# Designing a minibinder for an ArsC family regulator

The target is an ArsC family transcriptional regulator from Leptospiraceae, or possibly one domain of it.

Target sequence: MNLQIFGRKNCSDSKKAEMFFKERRIPFQLINLAEKPMSKGELQSVLRTVTADELVDTESKVYKEKQLAYLQFDKIDYLIQYPGLMKSPVVRDRNRSTVGYKPEVWKQWIAEEKK

Starting binder, 65 residues: QERFSFFSNPREDARYYRSYFSLEEVREMRRYFEQDEDYSEEERERLRYFYDLLERETREYYYNQ

Computed backbone of the complex, before any changes:
């Protein structure tokens, strides 16, 4: 496995993801989205398995302040332009990704590596 | 890239994590660990000890809020 967790310090689900993999002694790279936003190439990789709709955080400060609930907008363009719009965690393993706390998916990934 | 060393000091780890989760979230994560068949008995004992500490630390943290 080649795991990255794109997370935030004040996000419970990001911390749950860290703990899930630590408990299982699976190494990962932790990327703090507040310090290093997802690059366009990283975003394109994530979008192979999740949708831009899934990535947009409707509870984020950016979403509310820009009143995005009332606008049509290019979600990919806005996720690049406003990194605070992105949900956390995003967990990526090579060409597969999840958004949010998805322990059943991660269990399945781990089981597939043990075949 | 942050270094991770789970179980090197479980009391410090439990104190670090106690403010991040509700008690319900801690119990949910504990259930996921307990249902996972891939742990050795030694690993299970260490995780049980950690989760006992974490539940206590989390409960005390919110009692004092």
């Amino acid at each position: 496995m080649n795991l990255q967790i794109f997370g935030r310090k004040n996000c419970s689900d990001s911390k749950k993801a860290e703990m899930f993999f630590k408990e299982r002694r699976i190494p990962f790279q932790l990327i703090n989205l507040a310090e290093k936003p997802m690059s366009k190439g990283e975003l394109q990789s994530v979008l192979r398995t999740v949708t831009a709709d899934e990535l947009v955080d409707t509870e984020s400060k950016v979403y509310k302040e820009k009143q995005l609930a009332y606008l049509q907008f290019d979600k990919i363009d806005y996720l690049i332009q406003y990194p605070g719009l992105m949900k956390s965690p995003v967990v990526r393993d090579r060409n597969r990704s999840t958004v949010g706390y998805k322990p059943e998916v991660w269990k399945q990934w781990i089981a597939e590596e043990k075949k | 890239q942050e270094r991770f060393s789970f179980f090197s000091n479980p009391r410090e780890d439990a104190r670090y994590y106690r403010s991040y989760f509700s008690l319900e979230e801690v119990r949910e994560m504990r259930r996921y660990f307990e249902q996972d068949e891939d742990y050795s008995e030694e690993e299970r004992e260490r995780l049980r000890y950690f989760y006992d500490l974490l539940e206590r630390e989390t409960r005390e943290y919110y009692y004092n809020q």

The site centers on a target helix bearing Lys15, Lys16, Met19, Lys22, Glu23 and Arg24. It extends along the following loop to Leu30 and across to Tyr101 and Lys107.

All structures and changes in binding here come from computation, not experiment. Each mutant is made from, and compared with, the incumbent, the best design so far. Residues below are the binder's unless assigned to the target.

## Mutant 1

What does Tyr32Phe do in helix 2?

Prediction: Computed binding is about the same. Removing the hydroxyl costs a hydrogen bond to target Glu104, but the ring still lies against target Pro103, Glu104 and Lys107, and adds target Phe20.

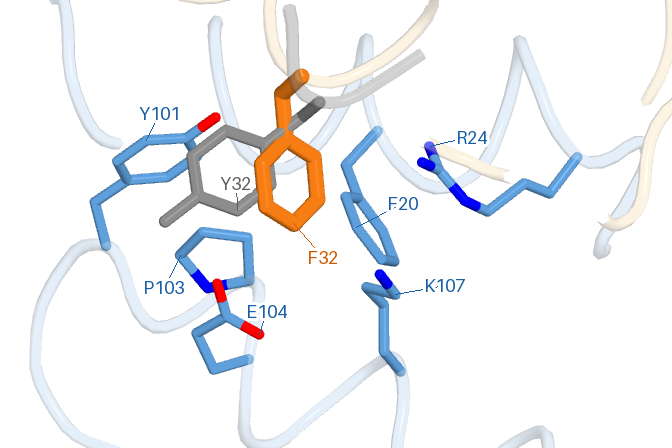
Tyr32Phe, with the old side chain gray, the new one orange and target residues, including Pro103, Glu104 and Lys107, blue. In every panel, a dashed line is a polar contact in that particular model; the text counts only contacts that most of the models share.

## Mutant 2

How does the loop substitution Tyr20Asp fare?

Prediction: It is computed to be unfavorable. Aspartate keeps the contact with target Lys15 and adds a salt bridge, suggesting that a ring against the lysine's hydrocarbon stem is worth more than pairing its charge.

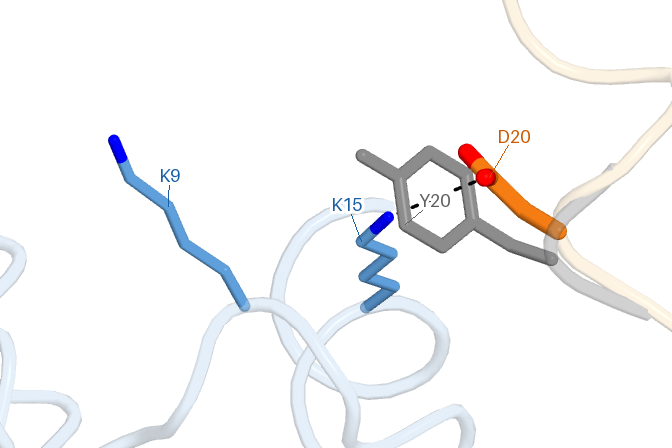
Tyr20Asp beside target Lys9 and Lys15.

## Mutant 3

What follows from Phe33Val in helix 2?

Prediction: Computed binding hardly moves. The ring only grazes target Glu23 and Arg24, and valine still brushes the former, so there is probably little to lose.

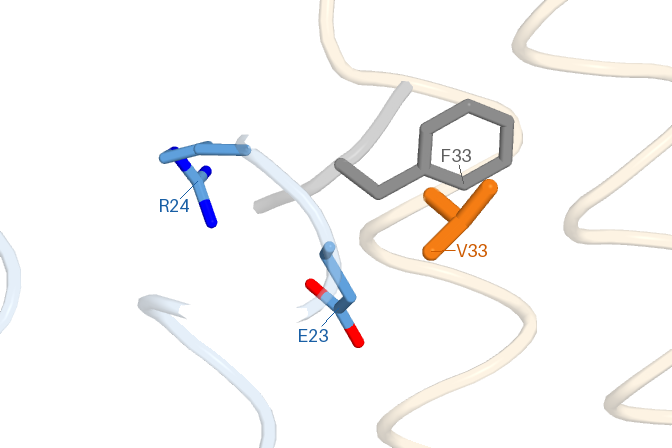
Phe33Val near target Glu23 and Arg24.

## Mutant 4

Does an acid in helix 2, Tyr32Glu, change anything?

Prediction: The substitution is computed to be roughly neutral. A hydrogen bond to target Tyr101 replaces the ring's contacts with target Pro103, Glu104 and Lys107, which appear dispensable.

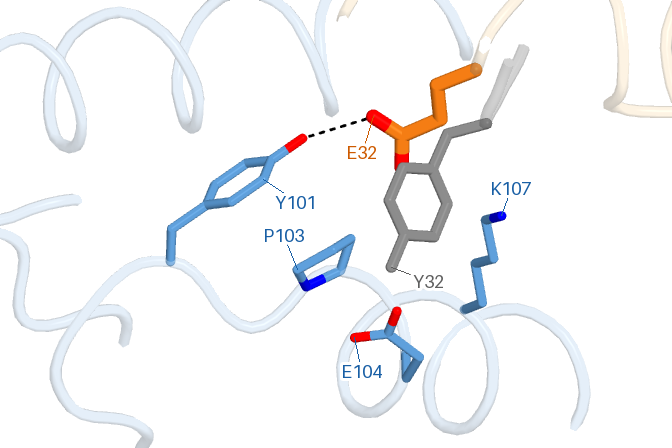
Tyr32Glu with target Tyr101, Pro103, Glu104 and Lys107.

## Mutant 5

What happens when Asp36Glu lengthens a loop side chain?

Prediction: Expected binding is similar. Glutamate retains the salt bridge to target Arg24 and forms another with target Lys107, perhaps too exposed to water to add much.

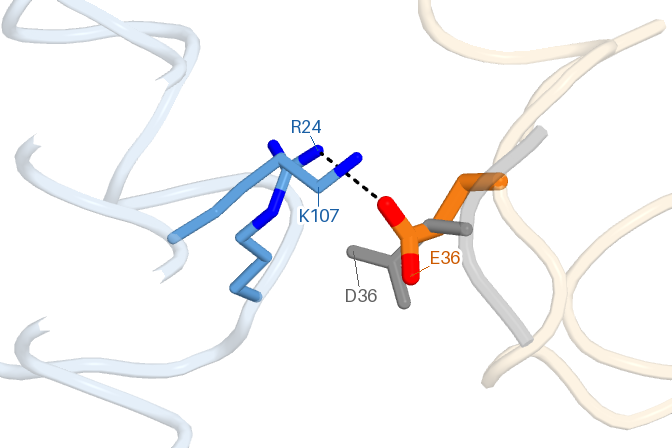
Asp36Glu facing target Arg24 and Lys107.

## Mutant 6

How does helix 3 respond to Leu47Tyr?

Prediction: Computed binding goes down sharply. Like leucine, tyrosine rests against target Glu23, and it adds a hydrogen bond to that residue's backbone. These contacts do not explain the loss, though the ring may be too bulky.

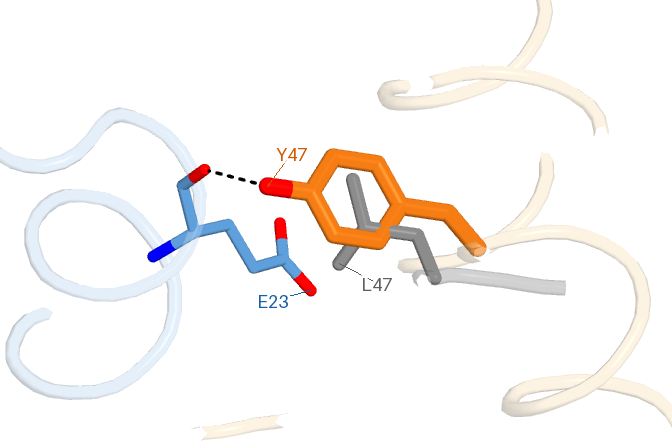
Leu47Tyr beside target Glu23.

## Mutant 7

What comes of Phe21Ala + Glu25Leu, in a loop and helix 2?

Prediction: The mutant is expected to be a weaker binder. Alanine gives up most of the ring's contact with target Lys15, Lys16 and Met19. Leucine loses a hydrogen bond to target Ser12 and a salt bridge to target Lys16. The pose shifts, and either substitution could be responsible.

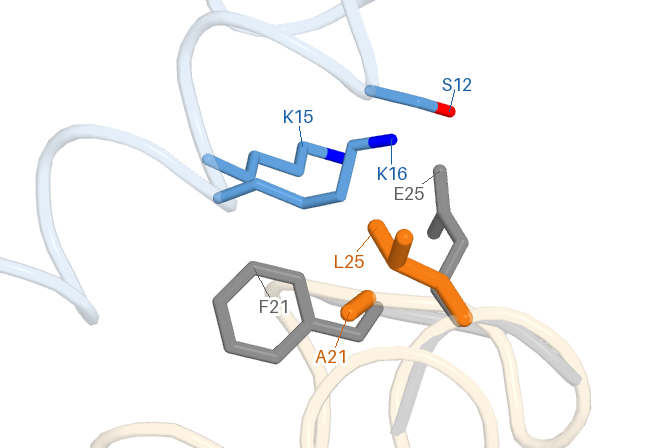
Phe21Ala + Glu25Leu near target Ser12, Lys15 and Lys16, with the old binder overlaid on the new pose.

## Mutant 8

What about Tyr20Glu + Tyr51Asn, in a loop and helix 3?

Prediction: The pair is computed to be strongly unfavorable. It removes one ring from target Lys15 and another from target Met19 and Glu23. The binder can no longer be placed reliably, so its new contacts are unknown.

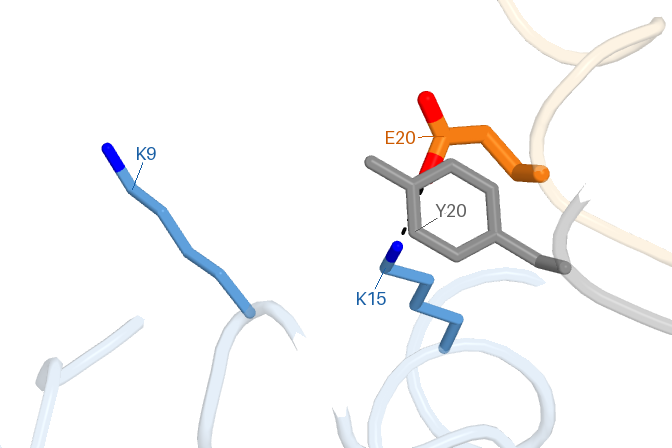
Tyr20Glu with target Lys9 and Lys15.

## Mutant 9

How does Phe4Gln + Arg46Asn, in the N-terminal loop and helix 3, compare?

Prediction: Computed binding stays about level. Glutamine loses most of the ring's contact with target Lys22, Pro27 and Phe28, while asparagine removes a positive charge near target Arg25. Lost packing and relieved repulsion may cancel.

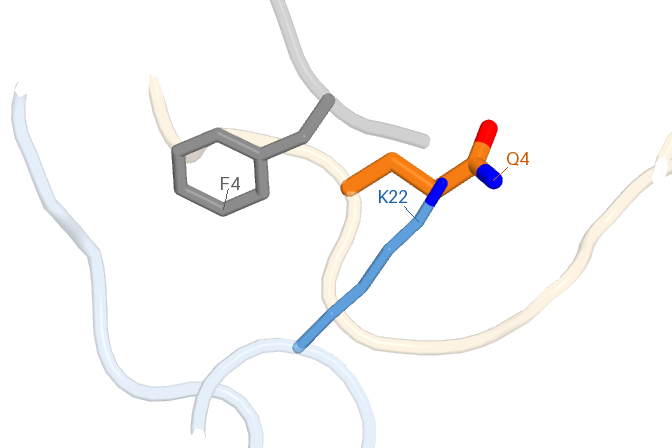
Phe4Gln near target Lys22, with the old binder overlaid on the new pose.

## Mutant 10

What do the loop substitutions Phe6Asn + Phe21Trp do?

Prediction: Computed binding goes down. The pose shifts, and position 6 leaves target Glu23 to hydrogen-bond with the backbone of target Arg25. Tryptophan keeps target Lys15 and Met19 but loses target Lys16. This mutant cannot separate the two effects.

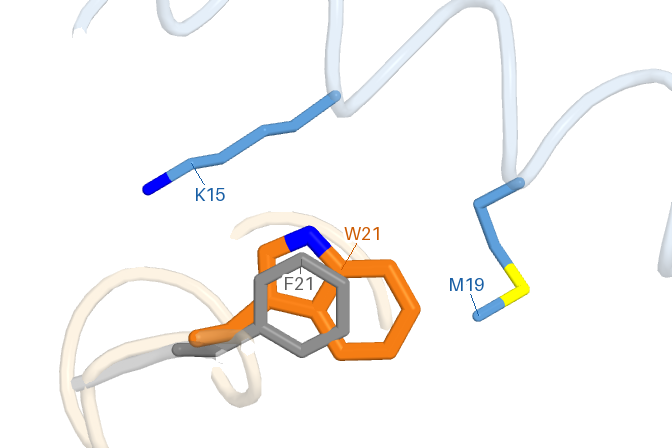
Phe21Trp near target Lys15 and Met19, with the old binder overlaid on the new pose.

## Mutant 11

How does Glu28Leu + Tyr32Phe play out in helix 2?

Prediction: A weaker binder is expected. Position 28 loses its light touch on target Lys16 and Tyr101, and position 32 loses target Lys107 and its hydrogen bond to target Glu104. Since Tyr32Phe alone is neutral, losing the acid near the lysine is the likelier cause.

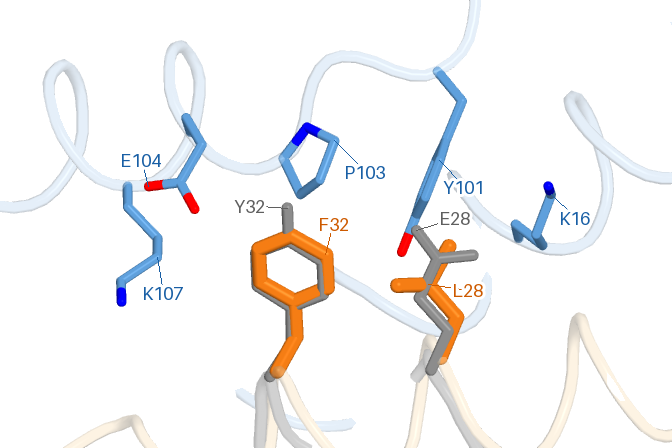
Glu28Leu + Tyr32Phe with target Lys16, Tyr101, Pro103 and Glu104.

## Mutant 12

What is the effect of Pro10Leu in helix 1?

Prediction: Computed binding goes up, and this mutant becomes the incumbent. Neither residue touches the target consistently, but Phe7 gains contact with target Met19. Replacing the rigid proline may let the helix and preceding loop settle differently.

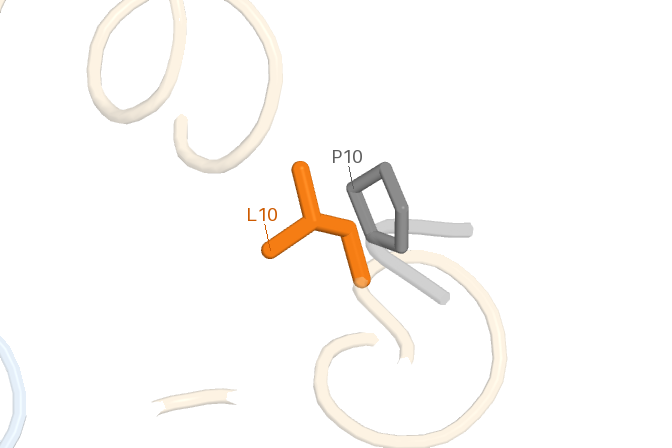
Pro10Leu, with no target residue near enough to show.

## Mutant 13

Where does Tyr20Phe + Tyr32Arg, in a loop and helix 2, lead?

Prediction: The pair is computed to be favorable and joins the incumbent. Phenylalanine keeps a ring against target Lys15. Arginine trades packing against target Tyr101, Pro103 and Glu104 for a salt bridge to that glutamate, while Glu28 and Asp38 lose their salt bridges. Neither substitution is tested alone.

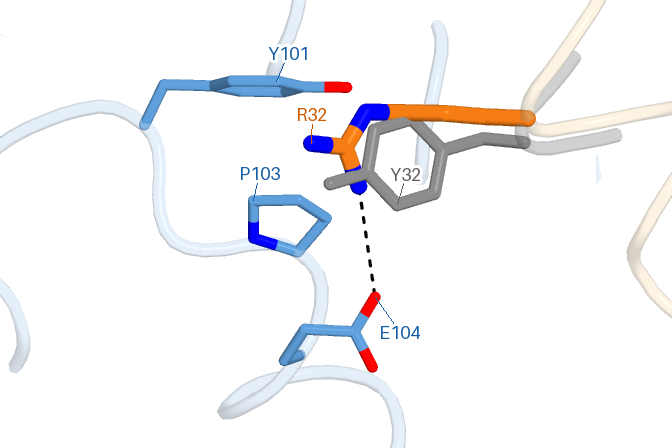
Tyr32Arg beside target Tyr101, Pro103 and Glu104.

## Mutant 14

Does Arg32Ile, in helix 2, make a difference?

Prediction: Computed binding is essentially unchanged, and arginine stays. Isoleucine exchanges the bridge to target Glu104 for contact with target Tyr101 and Pro103. Glu28 and Asp38 regain bridges to target Lys16 and Lys114, possibly compensating.

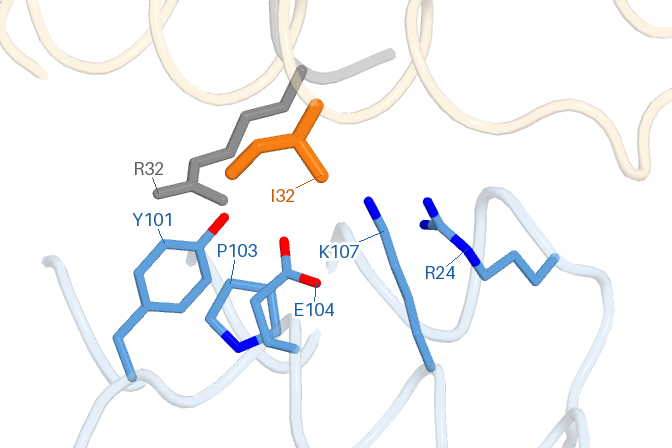
Arg32Ile among target Tyr101, Pro103, Glu104 and Lys107.

## Mutant 15

How does the loop substitution Phe21Trp fare by itself?

Prediction: It is computed to be unfavorable. Tryptophan keeps contact with target Ser12, Lys15, Lys16 and Met19 and hydrogen-bonds to the serine's backbone. However, Tyr51 loses target Met19 and Arg32 loses its salt bridge, so the larger ring may disturb the wider fit.

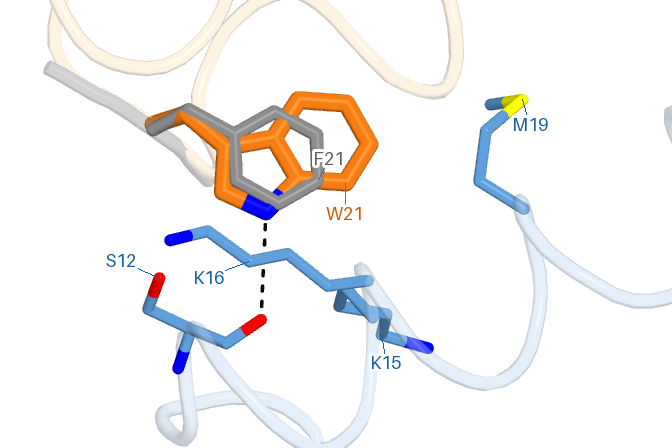
Phe21Trp with target Ser12, Lys15, Lys16 and Met19.

## Mutant 16

What does Phe7His do in the N-terminal loop?

Prediction: A far weaker binder is expected. Phenylalanine nestles against target Met19, Lys22 and Glu23, whereas the more polar histidine makes no lasting contact. Phe4 also loses its backbone hydrogen bond to target Phe28, suggesting that Phe7 anchors the loop.

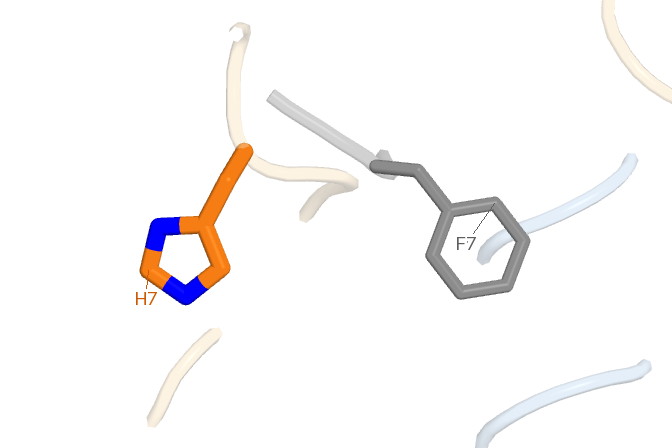
Phe7His, with the old binder overlaid on the new pose and no target residue near enough to show.

## Mutant 17

What results from Phe6Tyr + Tyr39Phe, both in loops?

Prediction: Computed binding goes up, giving a new incumbent. Position 6 stays against target Arg25. Position 39 loses its hydrogen bond to target Arg24 but now lies against both target Glu23 and Arg24, whose hydrocarbon stems may suit a plain ring. Tyr17 gains packing with target Glu18 and Lys22. The credit belongs to the pair.

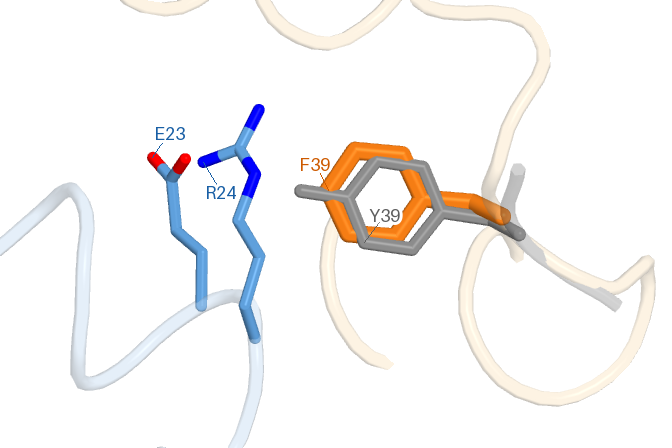
Tyr39Phe beside target Glu23 and Arg24.

## Mutant 18

What does Phe4Tyr bring to the N-terminal loop?

Prediction: Computed binding holds roughly steady, so the incumbent stands. Tyrosine loses target Lys22 but preserves the packing against target Phe28 and Leu30 and the backbone hydrogen bond. Its hydroxyl finds no evident partner.

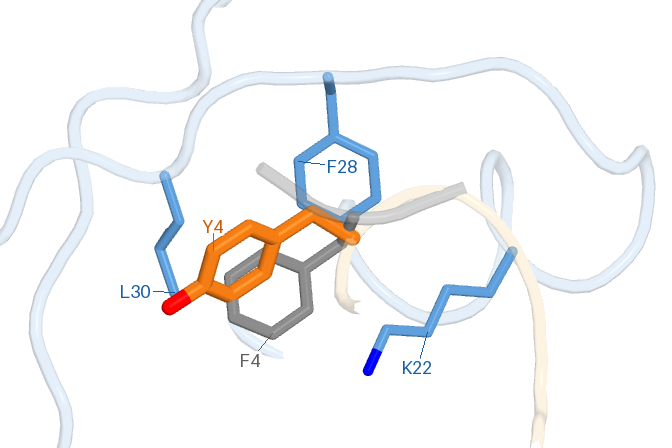
Phe4Tyr with target Lys22, Phe28 and Leu30.

## Mutant 19

How does Phe39Leu + Tyr51Phe, in a loop and helix 3, turn out?

Prediction: Computed binding goes down. Leucine only skims target Glu23 and Arg24. Phe51 keeps its packing but cannot hydrogen-bond to target Glu23. Either loss could matter.

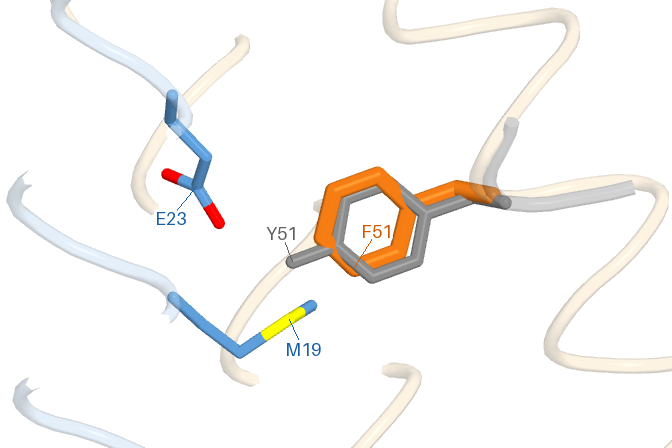
Tyr51Phe beside target Met19 and Glu23.

## What the target wants

The best design is mutant 17, carrying Phe6Tyr + Pro10Leu + Tyr20Phe + Tyr32Arg + Tyr39Phe. It is expected to be a far stronger binder than the starting design, and its interface is modelled with confidence.

Final sequence: QERFSYFSNLREDARYYRSFFSLEEVREMRRRFEQDEDFSEEERERLRYFYDLLERETREYYYNQ

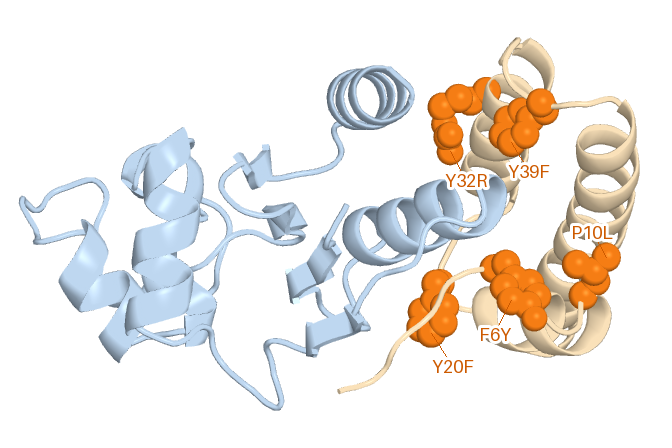
The final complex, with the target pale blue, the binder pale orange and side chains that differ from the start as orange spheres.

The predictions favor aromatic rings around target Met19 and along the stems of its charged neighbors. The clearest cases are phenylalanine at binder positions 7 and 21 and a ring at 20. They also favor leucine at 47 and, away from direct contact, at 10. Tyr6, Glu25, Glu28, Phe39 and Tyr51 seem worth keeping, though the evidence comes only from paired substitutions. Positions 4, 32, 33 and 36 tolerate the single substitutions tried.

The predictions argue against histidine at 7, an acid at 20, tryptophan at 21 and tyrosine at 47. On this surface, an extra salt bridge or hydrogen bond does not reliably raise computed binding, and a nonpolar side chain of suitable size appears to matter more.